Mutations in a nanobody directed at a DUF2007 domain-containing protein from Clostridiaceae

Target sequence: MWTVIYVAQSRDGATKLQGMLSEQGVLVKTRQIGKNKNADGLFEVLVPETEVEDACVILEQLGTDF

Starting nanobody (VHH): DVQLVESGGGLVQAGGSLRVSCAASGRTSSIDAMGWFRQAPGKEREFVAAIDFILDDTYYADSVKGRFTISRDSAKNTVYLQMNSLKPEDTAVYYCAAAEGSGGLGVPPREFYDYWGQGTQVTVSS

Backbone model:
Amino acid sequence: MWTVIYVAQSRDGATKLQGMLSEQGVLVKTRQIGKNKNADGLFEVLVPETEVEDACVILEQLGTDF
Amino acid sequence: DVQLVESGGGLVQAGGSLRVSCAASGRTSSIDAMGWFRQAPGKEREFVAAIDFILDDTYYADSVKGRFTISRDSAKNTVYLQMNSLKPEDTAVYYCAAAEGSGGLGVPPREFYDYWGQGTQVTVSS
């Protein structure tokens, strides 16, 4: 089961966070919010439920609030 | 939901070529990545190739690099695996997989994929 842990304001932001999490061994995927892939710039960053705790620790180290 | 149907498997002599296809149907607008895995008798299912539709990137297992090419039909939710210079060790059931979301950099593990096909048998005779 995939859990959203962060919503980025851009694809670049989502990809950067995805890269940082992946470097720490966290399985990550990103997807755009909405029915129309050209509609907005909000992107979900998701991890498996089993990796949420580790991902949240990394986000706190990066200064990201939940 | 999403259904994946593989086709194009069969029997081929070593050194030959074969193209397998995977057609996605159903709620396919959410599919951002697809890939191929294979499983030989008595072995674990292993990664073969992947394509990320968002990053426009392709990835290959070392064992198939230079021989296999993954590609996509831009007009359809269909991916292909062109297999050239086939060897007996390529004999396996080939499975198509698809994911809702982009995996970013690197070869995605099988846990990344949300949907799987039934598989198509490829047999390479010596």
């Amino acid at each position: 089961m995939w859990t959203v842990i962060y919503v980025a304001q851009s694809r670049d932001g989502a990809t950067k966070l995805q890269g940082m999490l992946s470097e720490q061994g966290v399985l990550v995927k990103t997807r755009q919010i909405g029915k129309n892939k050209n509609a907005d710039g909000l992107f979900e960053v998701l991890v498996p439920e089993t990796e949420v705790e580790d991902a949240c620790v990394i986000l706190e180290q990066l200064g990201t609030d939940f | 939901d999403v259904q994946l149907v593989e086709s194009g498997g069969g029997l081929v002599q070593a050194g030959g070529s074969l193209r397998v296809s995977c057609a996605a149907s159903g709620r396919t607008s959410s599919i951002d990545a697809m890939g191929w895995f294979r499983q030989a008798p008595g072995k674990e299912r292993e990664f073969v190739a992947a394509i990320d539709f968002i990053l426009d990137d392709t990835y290959y297992a070392d064992s198939v690099k230079g021989r296999f090419t993954i590609s996509r039909d831009s007009a359809k939710n269909t991916v292909y695996l062109q297999m050239n210079s086939l060897k007996p060790e390529d004999t396996a059931v080939y499975y198509c997989a698809a994911a809702e979301g982009s995996g970013g950099l690197g070869v995605p593990p099988r846990e990344f994929y949300d949907y799987w096909g039934q598989g198509t048998q490829v047999t390479v005779s010596s």

The starting site spans helix, strand and loop surfaces of the target. In the binder's CDR3, Glu100, Ser102 and Gly103 hydrogen-bond to target Lys29, Thr30 and Gln18, while Pro109 and Phe112 lie against target Leu27, Trp2 and Lys29. Binder Asp114 forms a salt bridge with target Lys29, and CDR1 reaches target Lys37. Numbering is sequential along each chain and follows no antibody scheme. All structures and binding changes are computed, not measured. Each mutant is built on the best design so far, called the working design.

(1) S102Y/E111I/D114Q alters CDR3. Binder Ser102 hydrogen-bonds to target Gln18 and Thr30, Glu111 grazes target Trp2 and Leu27, and Asp114 pairs with target Lys29. Relative to the working design, the mutant is predicted to associate far more weakly. It has no reliable modelled placement. Removing acidic residues near a lysine may contribute, but the mutations cannot be judged separately.

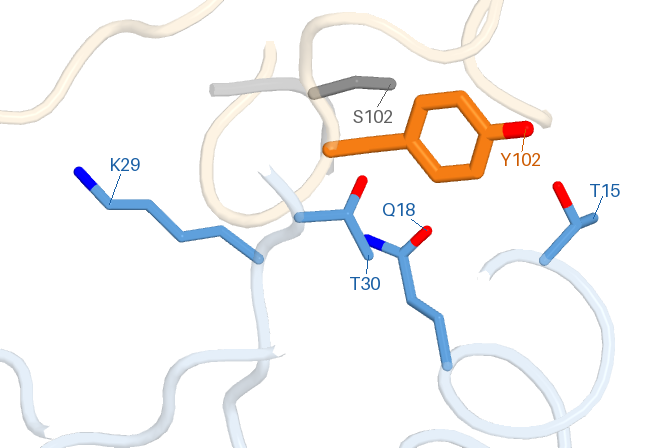
S102Y near target Gln18, Lys29 and Thr30, with the old side chain in gray, the new one in orange and target residues in blue. Dashes in these pictures mark polar contacts in a single prediction; a bond that most other predictions lack is treated as absent in the text.

(2) S29W enlarges a CDR1 serine that makes a backbone hydrogen bond to target Lys37. As a result, predicted affinity is gained, and the mutation is carried forward. Trp29 rests against target Gly34 and Lys35 in place of that bond. Its broad ring probably covers loop surface that serine cannot reach.

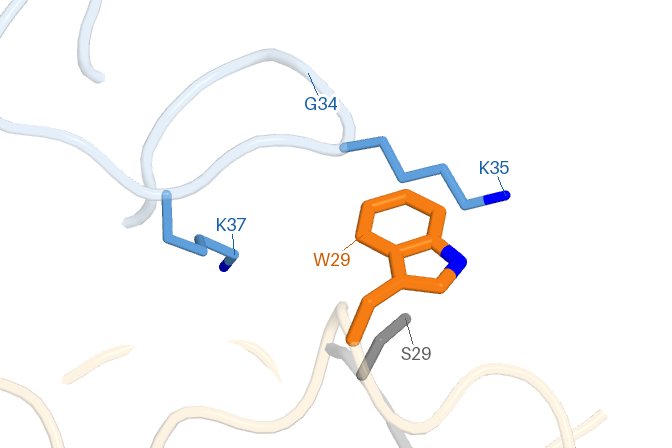
S29W with target Gly34, Lys35 and Lys37.

(3) E111A shortens a CDR3 glutamate in marginal contact with target Trp2 and Leu27. Versus the working design, the mutant is predicted to bind worse, and Glu111 stays. Ala111 makes a backbone hydrogen bond to target Trp2, so the contacts do not explain the decline.

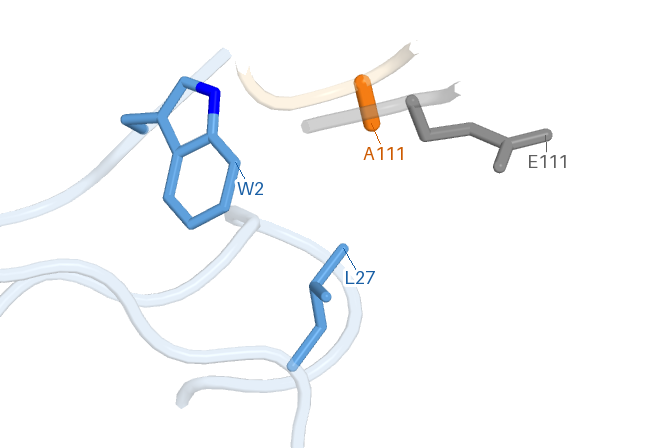
E111A with target Trp2 and Leu27.

(4) S102Y/G106W/P109E changes CDR3 at Ser102, bonded to target Gln18 and Thr30, at Gly106, which has no steady contact, and at Pro109, which lies on target Leu27. If tested, the mutant is expected to come out ahead, and it becomes the working design. Tyr102 keeps the backbone bonds and adds packing against target Gln18. Trp106 covers target Ser22, Gly25, Val26, Leu27 and Val28, hydrogen-bonding to Ser22 and the Val26 backbone. Binder Glu109 still meets target Leu27, and Glu111 now lies against target Leu27 and Pro48. An indole suits this largely nonpolar patch with polar edges, although no mutation can be credited alone. Tyrosine at 102, also present in mutant 1, is evidently tolerated here.

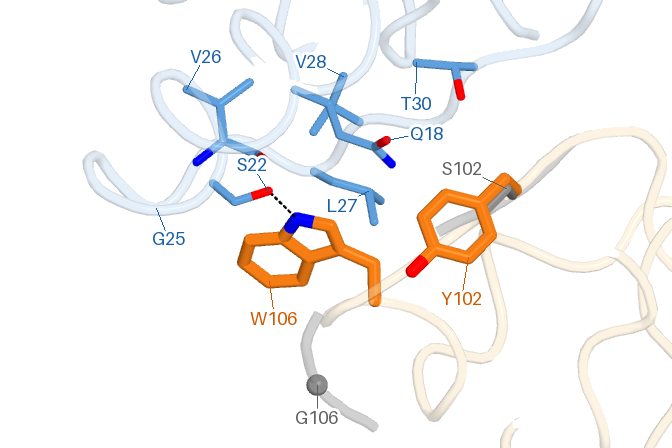
S102Y and G106W with target Gln18, Ser22, Gly25 to Val28 and Thr30.

(5) D32W replaces the CDR1 aspartate that forms a salt bridge with target Lys37. In this binder, the mutation greatly reduces predicted binding and is dropped. The complex cannot be modelled with confidence. Because the change is isolated, it points directly to position 32, where the lost charge, the added bulk or both are likely responsible.

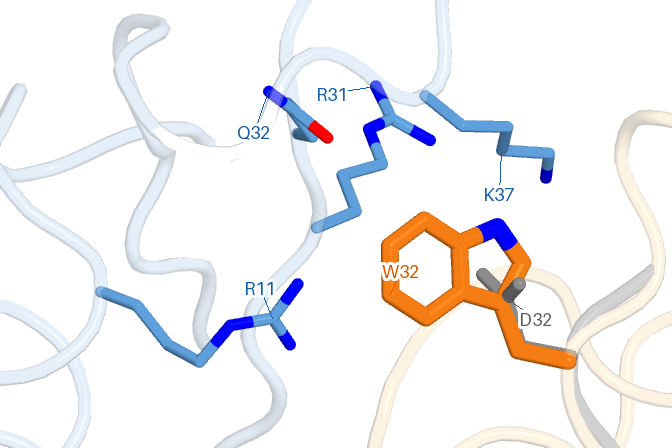
D32W with target Arg11, Arg31, Gln32 and Lys37.

(6) I54L/G101N/G103A alters lightly engaged residues. Ile54 in CDR2 brushes target Arg11, while in CDR3 Gly101 skirts target Thr30 and Arg31, and Gly103 skirts target Gln18, Val28 and Lys29. For the complex, this is a strongly affinity-reducing change by prediction, and it is not kept. No dependable binding mode emerges. The glycines flanking binder Tyr102 may supply the flexibility or close approach that its backbone bonds require.

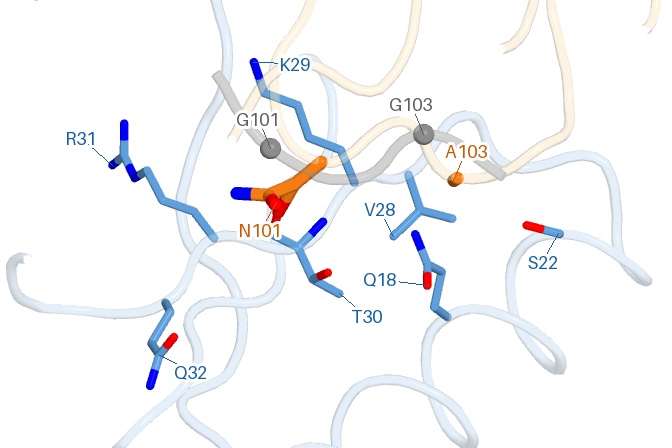
G101N and G103A with target Gln18 and Val28 to Arg31.

(7) S30E/E100F/D114H changes CDR1 Ser30, which grazes target Lys37, and CDR3 Glu100 and Asp114, which form salt bridges with target Arg31 and Lys29, respectively. Relative to the working design, the modelled association is much weaker, and the mutant is set aside. Glu30 remains peripheral. Phe100 retains a backbone bond to target Lys29 and leans on target Arg31, while His114 hydrogen-bonds to target Lys29. These neutral contacts appear to be poor substitutes for charge pairing on a basic strand.

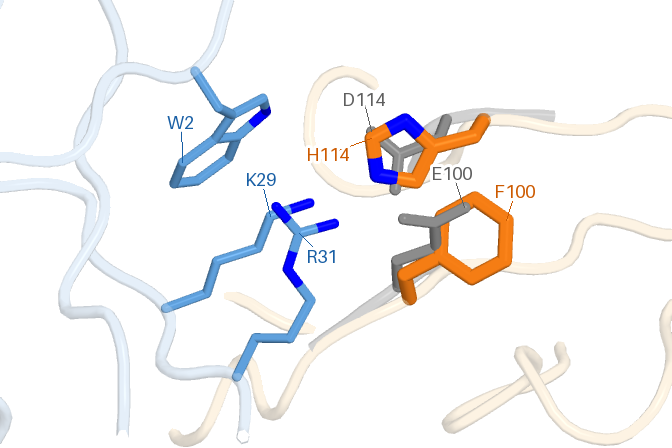
E100F and D114H with target Trp2, Lys29 and Arg31.

(8) E111A is made again, now that binder Glu111 lies against target Leu27 and Pro48. Predicted affinity is neither appreciably gained nor lost, and the working design stands. Ala111 only skims target Trp2 and Leu27, while binder Trp29 gains a backbone bond to target Lys37. The glutamate's packing seems dispensable here, and the contrast with mutant 3 suggests that its value depends on the surrounding loop.

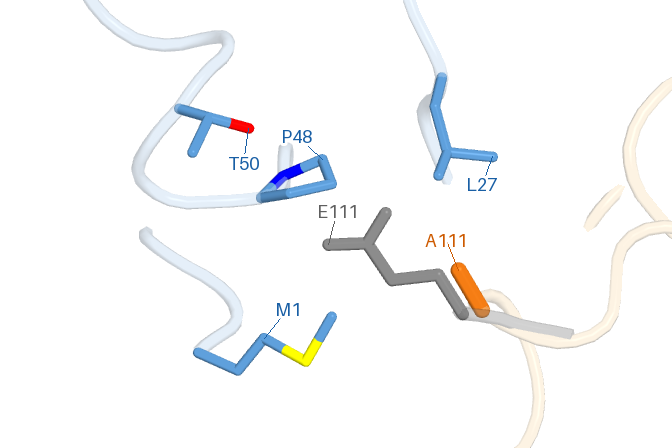
E111A with target Met1, Leu27, Pro48 and Thr50.

(9) G101D/L105F/D114L alters CDR3 at Gly101, beside target Thr30 and Arg31, at Leu105, which brushes target Ser22, and at Asp114, paired with target Lys29. Versus the working design, the mutant is predicted to bind far worse and is discarded. Its position on the target is uncertain. Leucine cannot form the salt bridge, and the acid added at 101 does not compensate, perhaps because there is little room for it.

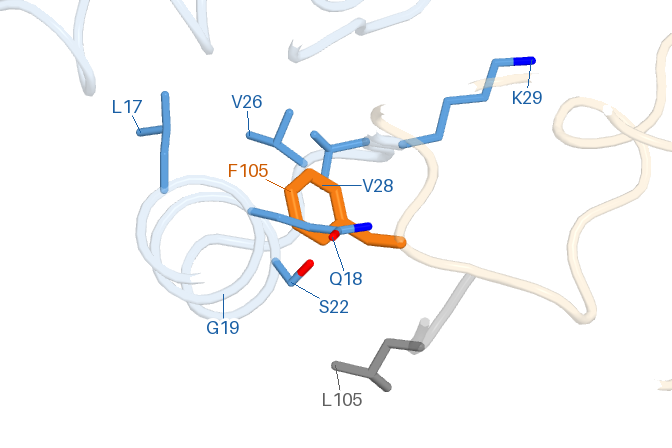
L105F laid onto the earlier design's pose, with target Gln18, Ser22, Val26 and Val28.

(10) S30R puts a positive charge in CDR1, where Ser30 is at the fringe of target Lys37. If tested, the mutant is expected to come out about level with the working design, which is retained. Arg30 is equally marginal, and binder Trp29 picks up a backbone bond to target Lys37. The arginine probably points mostly into solvent.

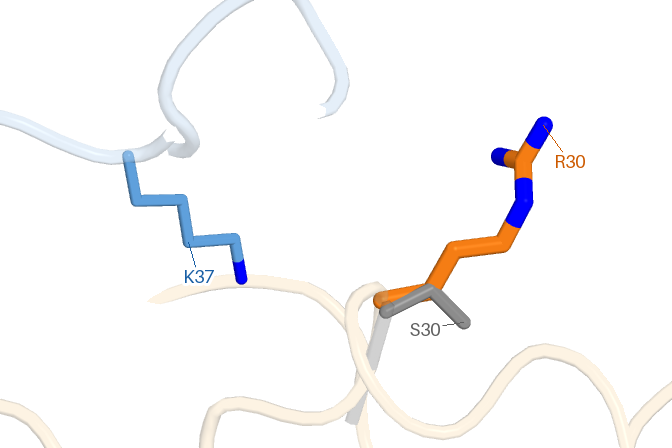
S30R with target Lys37.

(11) S30R/E100D/F112Y combines that CDR1 mutation with conservative changes in CDR3. Glu100 bonds to target Lys29 through the backbone and pairs with target Arg31, and Phe112 lies along target Lys29. In this binder, the combination boosts predicted binding and becomes the working design. Asp100 and Tyr112 preserve those interactions, Arg30 stays peripheral, and binder Glu109 loses its packing with target Leu27. The contacts offer no clear explanation. Since S30R alone is neutral, the shorter acid, the added hydroxyl or the combination probably refines the fit.

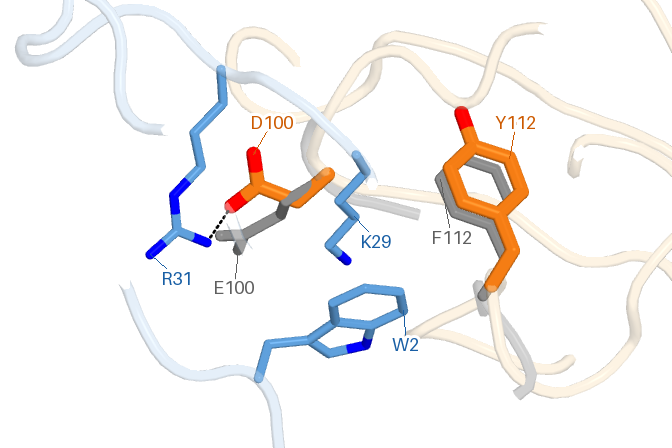
E100D and F112Y with target Trp2, Lys29 and Arg31.

(12) I31L/G101H/Y102W changes CDR1 Ile31, which grazes target Lys37, CDR3 Gly101, which skirts target Lys29 to Arg31, and Tyr102, which engages target Gln18 and Thr30. For the complex, the predicted effect is strongly affinity-reducing, and the mutant is dropped. No trustworthy arrangement is found. Enlarging adjacent residues may crowd the loop where its backbone meets the target strand.

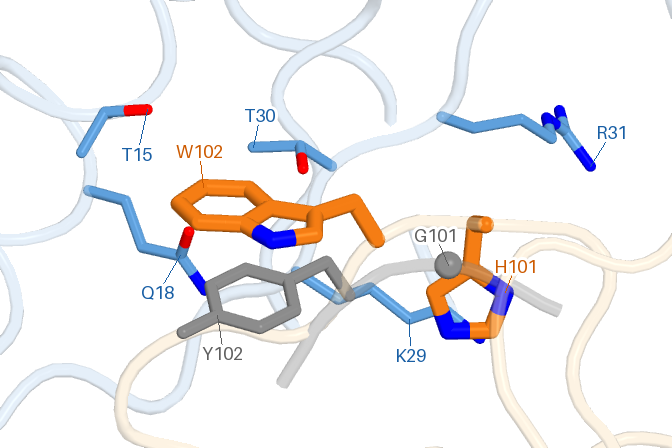
Y102W and G101H with target Gln18 and Lys29 to Arg31.

(13) W29S/Y102P/W106G replaces binder Trp29, which contacts target Lys35 and Lys37, Tyr102, bonded to target Gln18 and Thr30, and Trp106, which covers target Ser22 and Gly25 to Val28. Relative to the working design, the predicted association is greatly weakened, and the aromatic residues are kept. The mutant has no well-defined placement. It gives up much packing surface, and proline, lacking an amide hydrogen, may also disrupt backbone pairing.

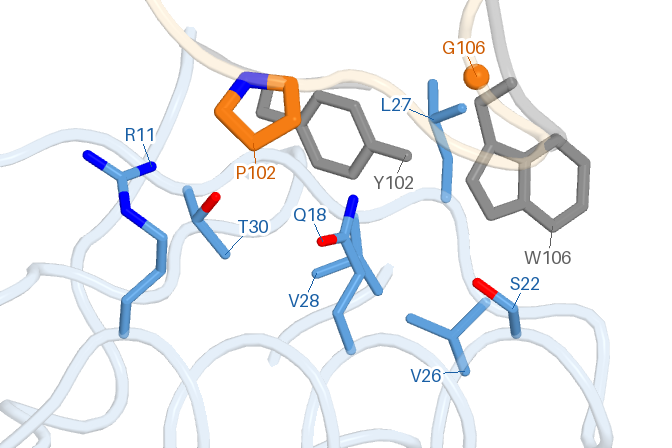
Y102P and W106G with target Gln18, Ser22, Val26 to Val28 and Thr30.

(14) R30L/G103D/E111V alters CDR1 Arg30, near target Lys37, CDR3 Gly103, which skims target Gln18, Val28 and Lys29, and Glu111, against target Leu27 and Pro48. As a result, much predicted affinity is lost, and the mutant is not adopted. Its binding geometry is unresolved. Positions 30 and 111 have each tolerated a substitution, so suspicion falls on Gly103, whose replacement also features in mutant 6.

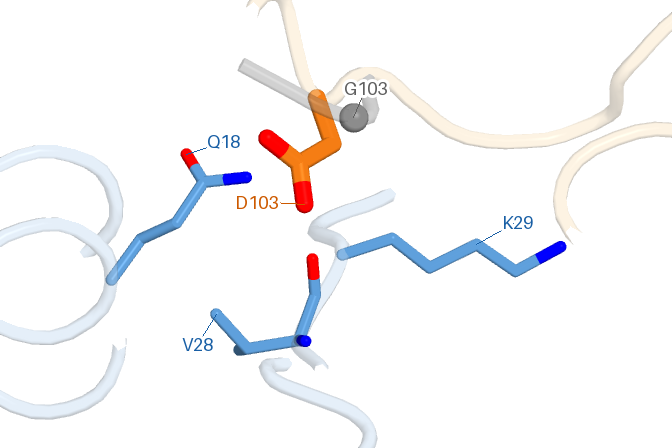
G103D with target Gln18, Val28 and Lys29.

(15) Y102N/L105G/E111D shrinks CDR3 residues that contact target Gln18 and Thr30 (Tyr102), Ser22 (Leu105, lightly), and Leu27 and Pro48 (Glu111). Versus the working design, the mutant is computed to bind far worse and is set aside. No convincing complex is obtained. Reduced packing and a looser loop are plausible causes, although the smaller Ser102 supported a modelled complex in earlier designs.

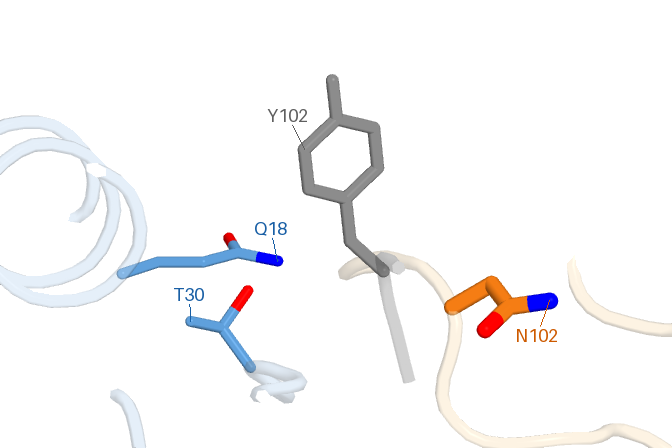
Y102N with target Gln18 and Thr30.

(16) G101T/W106R/D114E changes CDR3 at Gly101, beside target Lys29 to Arg31, at Trp106, on the patch around target Val26, and at Asp114, paired with target Lys29. If tested, the mutant is expected to fall far behind the working design, which is unchanged. It cannot be placed reliably. Arginine probably suits the nonpolar patch poorly, and threonine may restrict the loop. Preserving the charge at 114 does not rescue the combination.

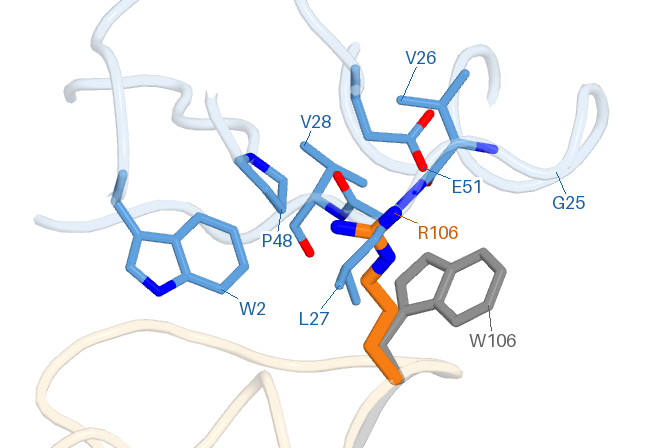
W106R laid onto the earlier design's pose, with target Trp2, Gly25 to Val28 and Pro48.

(17) W29S/G101L/W106L replaces binder Trp29, at target Lys35 and Lys37, Gly101, along the target strand, and Trp106, over target Ser22 and Gly25 to Val28. In this binder, the mutations sharply reduce predicted binding and are not kept. The binding mode is again uncertain. Leucine at 106 is nonpolar but lacks the indole's breadth and hydrogen-bond donor, though the other mutations may matter as much.

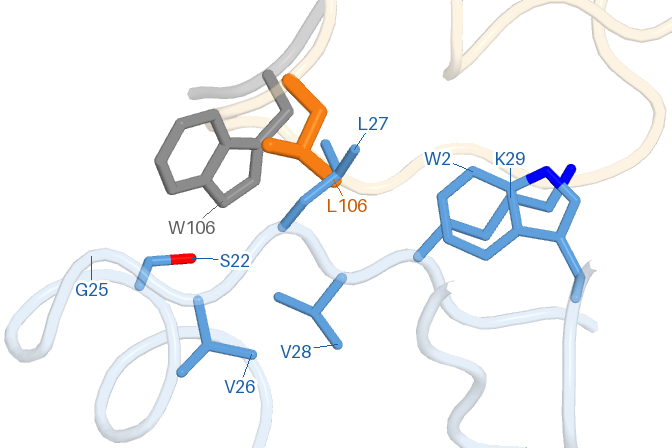
W106L laid onto the earlier design's pose, with target Ser22 and Gly25 to Lys29.

The best design overall is mutant 11, which carries S29W/S30R/E100D/S102Y/G106W/P109E/F112Y relative to the start. It is predicted to bind far better than the starting nanobody, with a confidently modelled interface.

Final sequence: DVQLVESGGGLVQAGGSLRVSCAASGRTWRIDAMGWFRQAPGKEREFVAAIDFILDDTYYADSVKGRFTISRDSAKNTVYLQMNSLKPEDTAVYYCAAADGYGGLWVPEREYYDYWGQGTQVTVSS

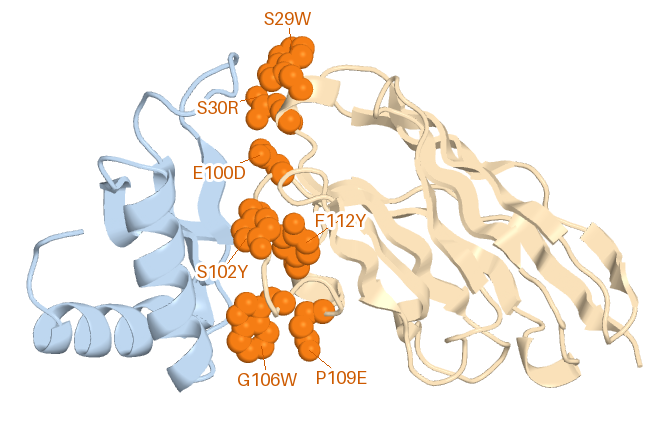
The final complex, with the target in pale blue, the binder in pale orange and side chains that differ from the start as orange spheres.

The predictions favor a binder that meets this target's basic residues with acids: aspartates at binder positions 32, 100 and 114, facing target Lys37, Arg31 and Lys29, respectively. They also favor aromatic rings over the adjoining surfaces, with Trp29 against target Lys35, Tyr102 against target Gln18, Trp106 across target Ser22 and Gly25 to Val28, and Tyr112 along target Lys29. The backbone at binder position 102 should remain free to pair with target Thr30. Binder position 30 accepts serine or arginine, and the need for glutamate at 111 depends on context.

The predictions disfavor trading the salt-bridging acids for neutral or bulky residues, removing the tryptophans, and placing any of the tested side chains at binder Gly101 or Gly103, despite their slight contacts. Among these favored and disfavored interface changes, the gain from S29W and the loss from D32W are isolated by single mutants, whereas most other preferences are inferred from combinations.